# Mutating a nanobody against an ABM domain-containing protein

The target is an ABM domain-containing protein.

Target sequence: MIKEIAQITIKPGMDKQFEHGVSQATPLFLRSHGCHGVQLFRSIEQPDQYTLVVDWETVDDHMVLFRESPEFQQWRGLVAETFAAPPHVHHESKVL

Starting nanobody, numbered sequentially along the chain, as the target is: EVQLVESGGGLVQPGGSLTLSCAASGSIGIIIEMAWYRQAPGKKRELVAGIREDGRAEYMDSVKGRFTISRDNAKNSVYLQMNSLRAEDTAVYYCAAIILKDGVFRRYWGQGTLVTVSS

All structures and binding outcomes here are computed predictions, and none has been measured.

## 1. What does R107A do in the nanobody's CDR3?

Result: Predicted binding is improved, and R107A is carried forward.

The starting nanobody cannot be placed reliably on the target. This variant can, with A107 just grazing the target's helical residue L30. So faint a contact hardly explains the gain, though removing a long, charged side chain may help the loop settle in this particular sequence.

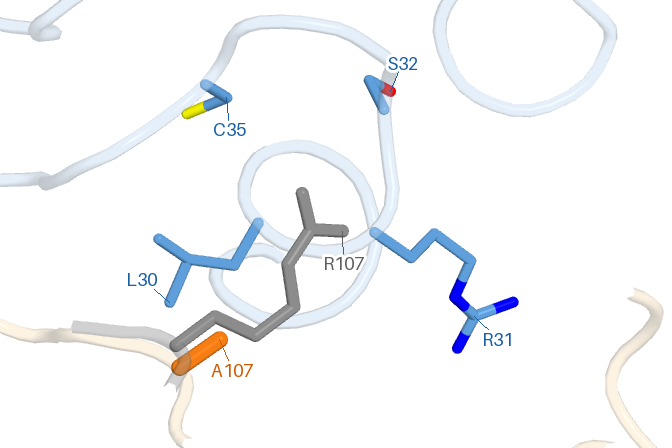
R107A near target L30, R31, S32 and C35, with the old side chain in gray, the new one in orange and target residues in blue. Here and below, any dashes link polar atoms that lie close in one sampled model; some don't hold up in repeat predictions, and the text doesn't count them.

## 2. How does F105N fare in the same loop?

Result: F105N is predicted to weaken binding, so F105 stays.

The phenylalanine rests against target T26 and V38, bridging a helix and a strand, and its backbone hydrogen-bonds to that of V38. With asparagine, the binding mode becomes uncertain. A small polar amide probably cannot replace the ring's packing.

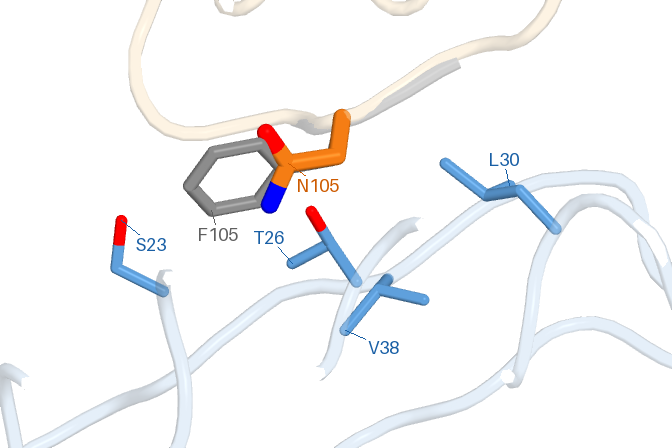
F105N laid onto the earlier design's pose, beside target S23, T26, L30 and V38.

## 3. What happens with A107V?

Result: The variant underperforms the best design so far in silico and is dropped.

Alanine only brushes target L30, and a larger nonpolar group might seem a natural partner for that leucine. Instead, no dependable complex emerges. Valine branches right beside the backbone, which may suit this part of CDR3 poorly.

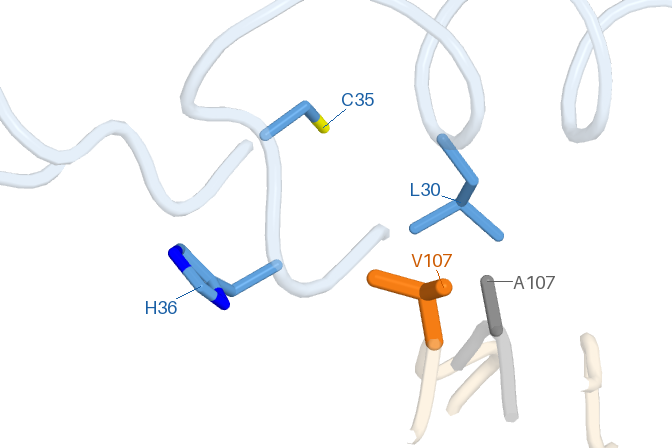
A107V with target L30, C35 and H36.

## 4. What does E33W do in CDR1?

Result: E33W is predicted to destabilize the complex severely and is discarded.

The nanobody's E33 lies against P27 on the target helix. With tryptophan there, the nanobody has no well-defined position, perhaps because the fused rings are too bulky for the space.

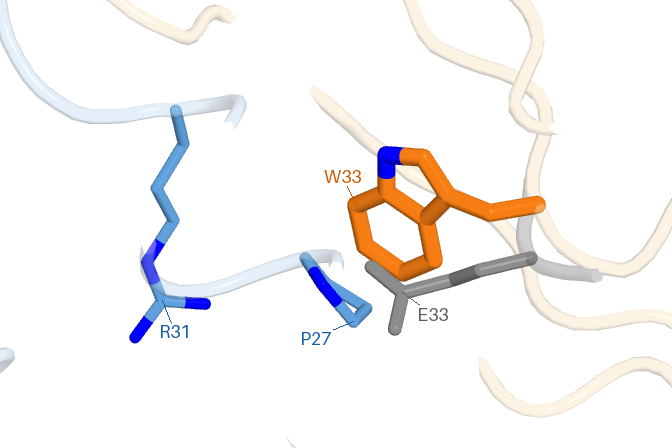
E33W beside target P27 and R31.

## 5. How does E33Y fare at that position?

Result: Predicted affinity is higher, and E33Y joins R107A in the best design so far.

Tyrosine packs against target P27, as glutamate does. Aromatic rings often sit well against proline, so tyrosine plausibly makes a better version of the same contact while avoiding tryptophan's bulk.

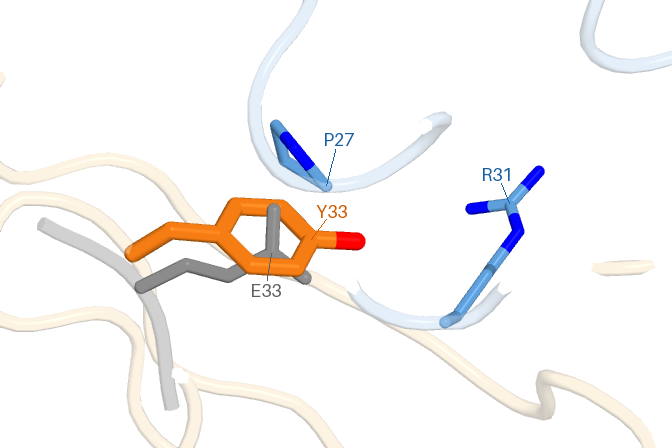
E33Y beside target P27 and R31.

## 6. What does I32N change next door?

Result: Predicted binding is essentially unchanged, and I32 is retained.

This CDR1 isoleucine lightly touches target S23 and T26, while asparagine grazes only S23. Neither engages the helix closely in this design, which may be why the swap matters so little.

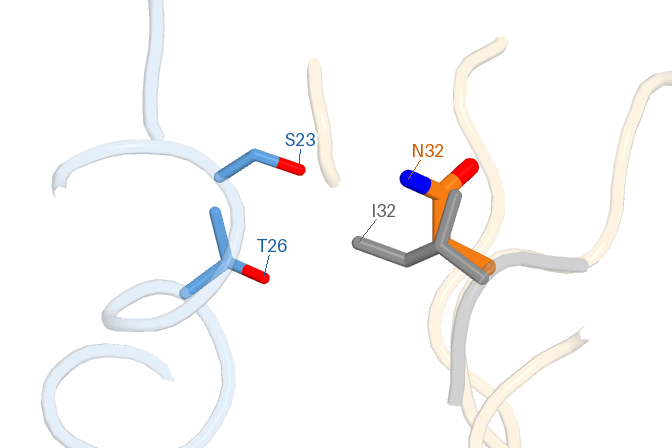
I32N with target S23 and T26.

## 7. What is the effect of R106I in CDR3?

Result: Predicted binding is reduced, so R106 remains.

Arginine and isoleucine both make only glancing contact with target L30 and H36. The contacts do not explain the loss, although the mutation could matter through the loop's charge or shape.

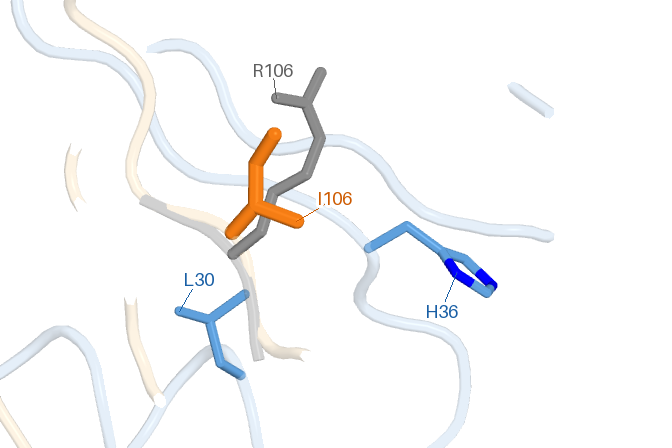
R106I near target L30 and H36.

## 8. How does CDR1 respond to I32Q?

Result: Predicted affinity is much lower, and the mutation is set aside.

Isoleucine's light contact with target S23 and T26 gives way to a complex that cannot be modelled with confidence. Glutamine carries the same amide as the tolerated asparagine, so its extra length is a likelier problem than its polarity.

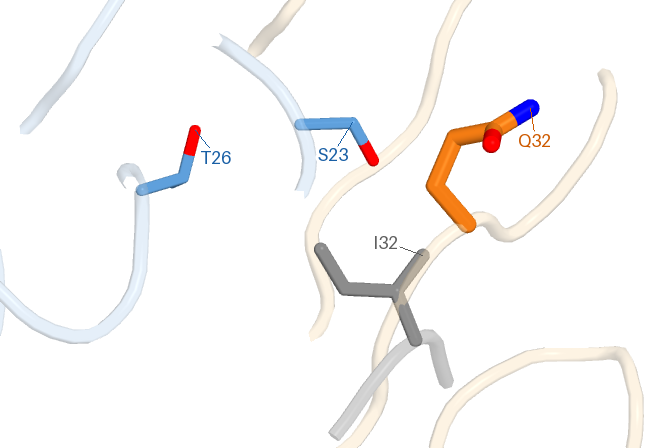
I32Q with target S23 and T26.

## 9. What does R52M do in CDR2?

Result: R52M is predicted to strengthen binding, making E33Y+R52M+R107A the best design so far.

Arginine packs against target Q24 and donates a hydrogen bond to its backbone. Methionine keeps the packing and gives up the bond. A flexible, uncharged side chain may fit better here because burying arginine's charge can cost more than a hydrogen bond repays.

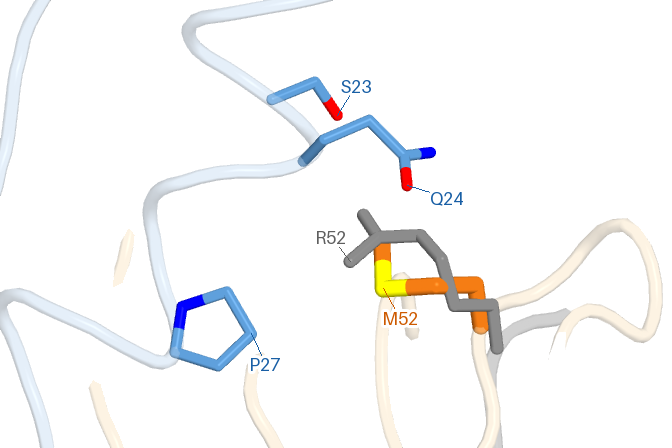
R52M beside target S23, Q24 and P27.

## 10. What happens with I98Y near the start of CDR3?

Result: This variant underperforms by a wide margin in silico, and I98 stays.

The isoleucine nestles against target T26, P27 and L30, along one face of the helix. Tyrosine leaves the nanobody without a convincing placement. Its long, rigid side chain probably overfills a space that suits a compact aliphatic group.

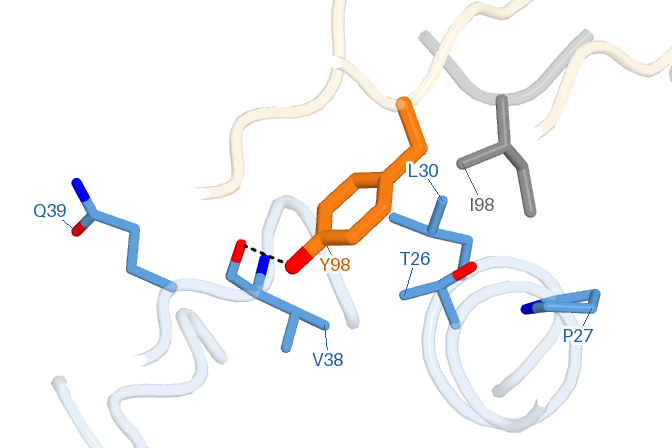
I98Y among target T26, P27, L30, V38 and Q39.

## 11. How does the reversal A107R fare now?

Result: Restoring arginine is predicted to stabilize the complex, and the best design so far becomes E33Y+R52M.

Where alanine only skims target L30, arginine packs against it and hydrogen-bonds to its backbone. The gain comes despite lost packing between the nanobody's Y37 and target R31. The opposite swap is favored in variant 1, so the preference depends on context: Y33 and M52 may now hold the nanobody where arginine's reach is useful.

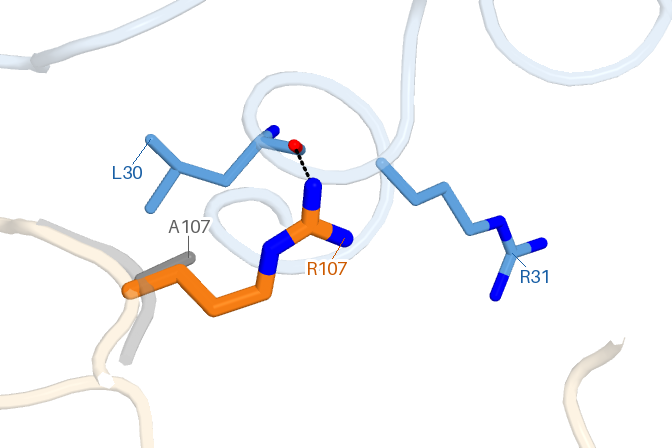
A107R beside target L30 and R31.

## 12. What does I32N do in this background?

Result: Predicted binding is improved, and I32N is kept alongside E33Y+R52M.

Isoleucine still makes only slight contact with target S23 and T26. Asparagine now hydrogen-bonds to both side chains and to the backbone of S23, its amide being a good partner for their hydroxyls. These bonds are absent in variant 6, suggesting that the intervening changes at nanobody positions 52 and 107, singly or together, bring the partners into line.

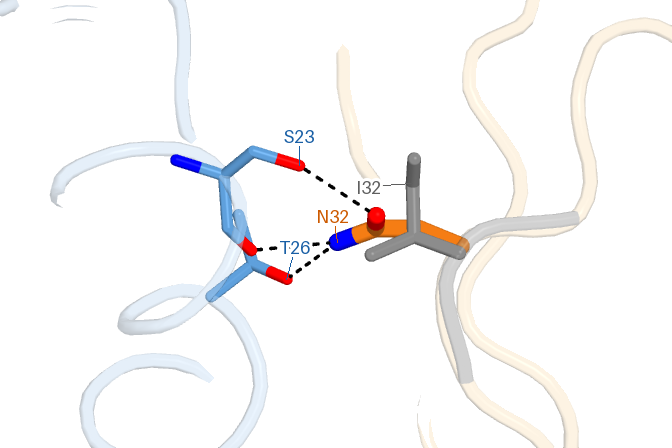
I32N next to target S23 and T26.

## 13. What is the effect of F105T in CDR3?

Result: F105T is predicted to weaken binding greatly and is not adopted.

Phenylalanine supplies packing against target T26 and V38, plus the backbone hydrogen bond to V38. With threonine, no reliable arrangement is found. Threonine could make that backbone bond in principle, so the missing ring is the likelier cause.

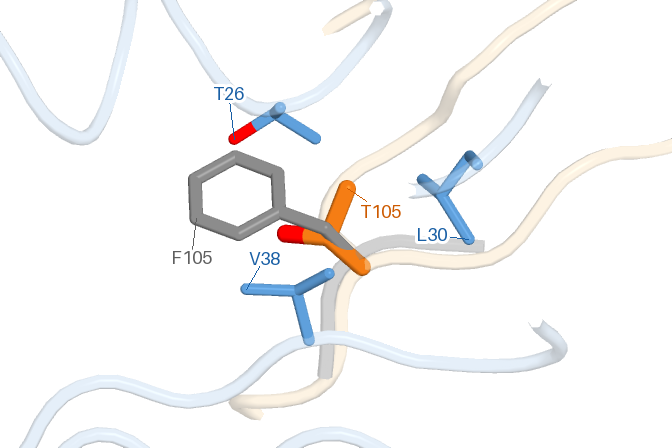
F105T with target T26, L30 and V38.

## 14. How does CDR2 respond to R56Q?

Result: Predicted affinity is about the same, and the design keeps R56.

Both arginine and glutamine merely brush target Q24. The position appears to be peripheral, with little depending on its positive charge.

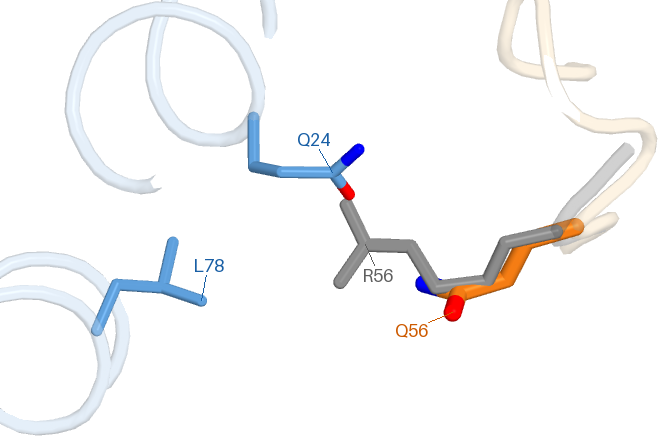
R56Q near target Q24 and L78.

## 15. What happens with F105L in CDR3?

Result: Predicted binding is sharply reduced, so F105 is retained.

Leucine preserves the packing against target T26 and V38 and the backbone bond to V38. Elsewhere, the nanobody's R106 gains a salt bridge to target D55, while its N32 loses the hydrogen bond to target T26. Leucine may fill the site less fully than the flat ring and let the interface shift. Together with F105N and F105T, this suggests that shape matters here as well as hydrophobicity.

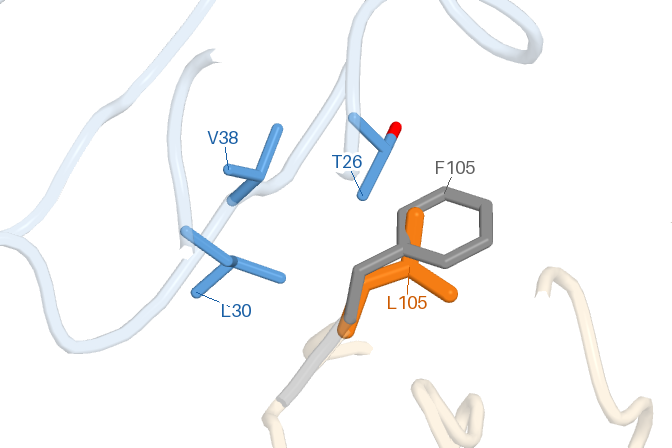
F105L with target T26, L30 and V38.

## 16. How does the reversal M52R fare in CDR2?

Result: M52R is predicted to destabilize the complex, and methionine stays.

In the best design so far, M52 lies against target Q24 and P27, whereas arginine packs only against Q24. The nanobody's N32 also loses its hydrogen bond to target T26, and its F105 loses packing against target V38. As in variant 9, methionine is favored, possibly because it seats the nanobody in a way that supports the other loops.

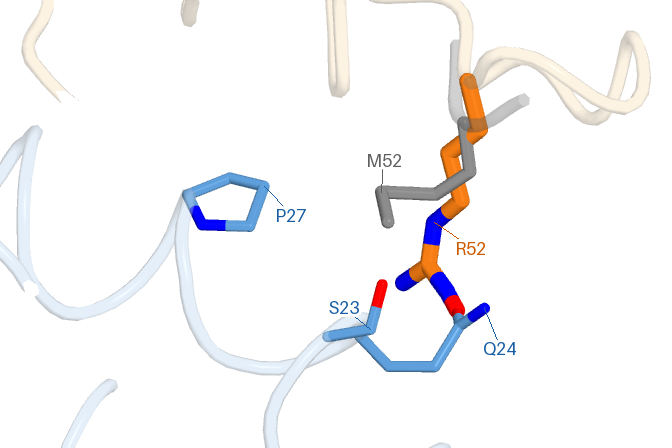
M52R beside target S23, Q24 and P27.

## The best design and what the target wants

The best design overall is I32N+E33Y+R52M, with position 107 back at its original arginine. Its predicted binding is far better than that of the starting nanobody, and its interface is modelled with confidence.

Final sequence: EVQLVESGGGLVQPGGSLTLSCAASGSIGIINYMAWYRQAPGKKRELVAGIMEDGRAEYMDSVKGRFTISRDNAKNSVYLQMNSLRAEDTAVYYCAAIILKDGVFRRYWGQGTLVTVSS

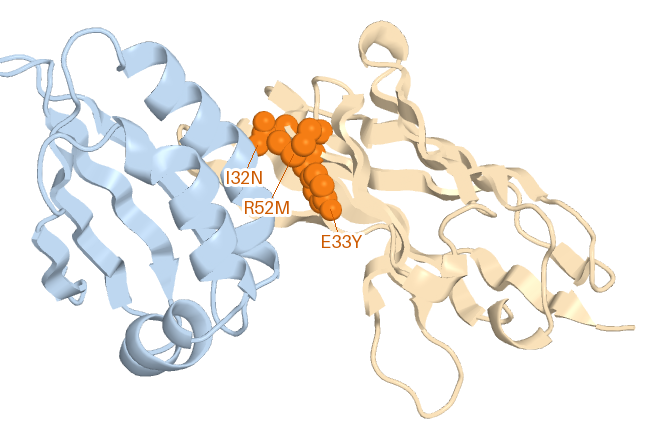
The final complex, with the target in pale blue, the nanobody in pale orange and the side chains that differ from the start as orange spheres.

The predictions favor a binder that covers the target's helix from S23 to R31, and the neighboring strand, with closely fitted side chains. In CDR3, that means a compact aliphatic I98 against target T26, P27 and L30, and an aromatic F105 against target T26 and V38, with a backbone bond to the strand. Around target P27, they favor tyrosine at nanobody position 33 and uncharged methionine at 52.

Polar contacts appear to pay off once that packing is in place. The nanobody's short N32 amide bonds to target S23 and T26, and its R107 reaches the backbone of target L30. Its E58 also forms a salt bridge with target R31, and its V104 rests on target G37 and Q39, though no variant tests either position.

On the nanobody, the predictions argue against oversized residues (W33, Y98), a longer amide at 32, the branched I106 and V107, and replacing F105 with asparagine, threonine or even leucine. They also favor revisiting positions 32 and 107 after other changes, since the preferred side chain at each depends on the rest of the interface.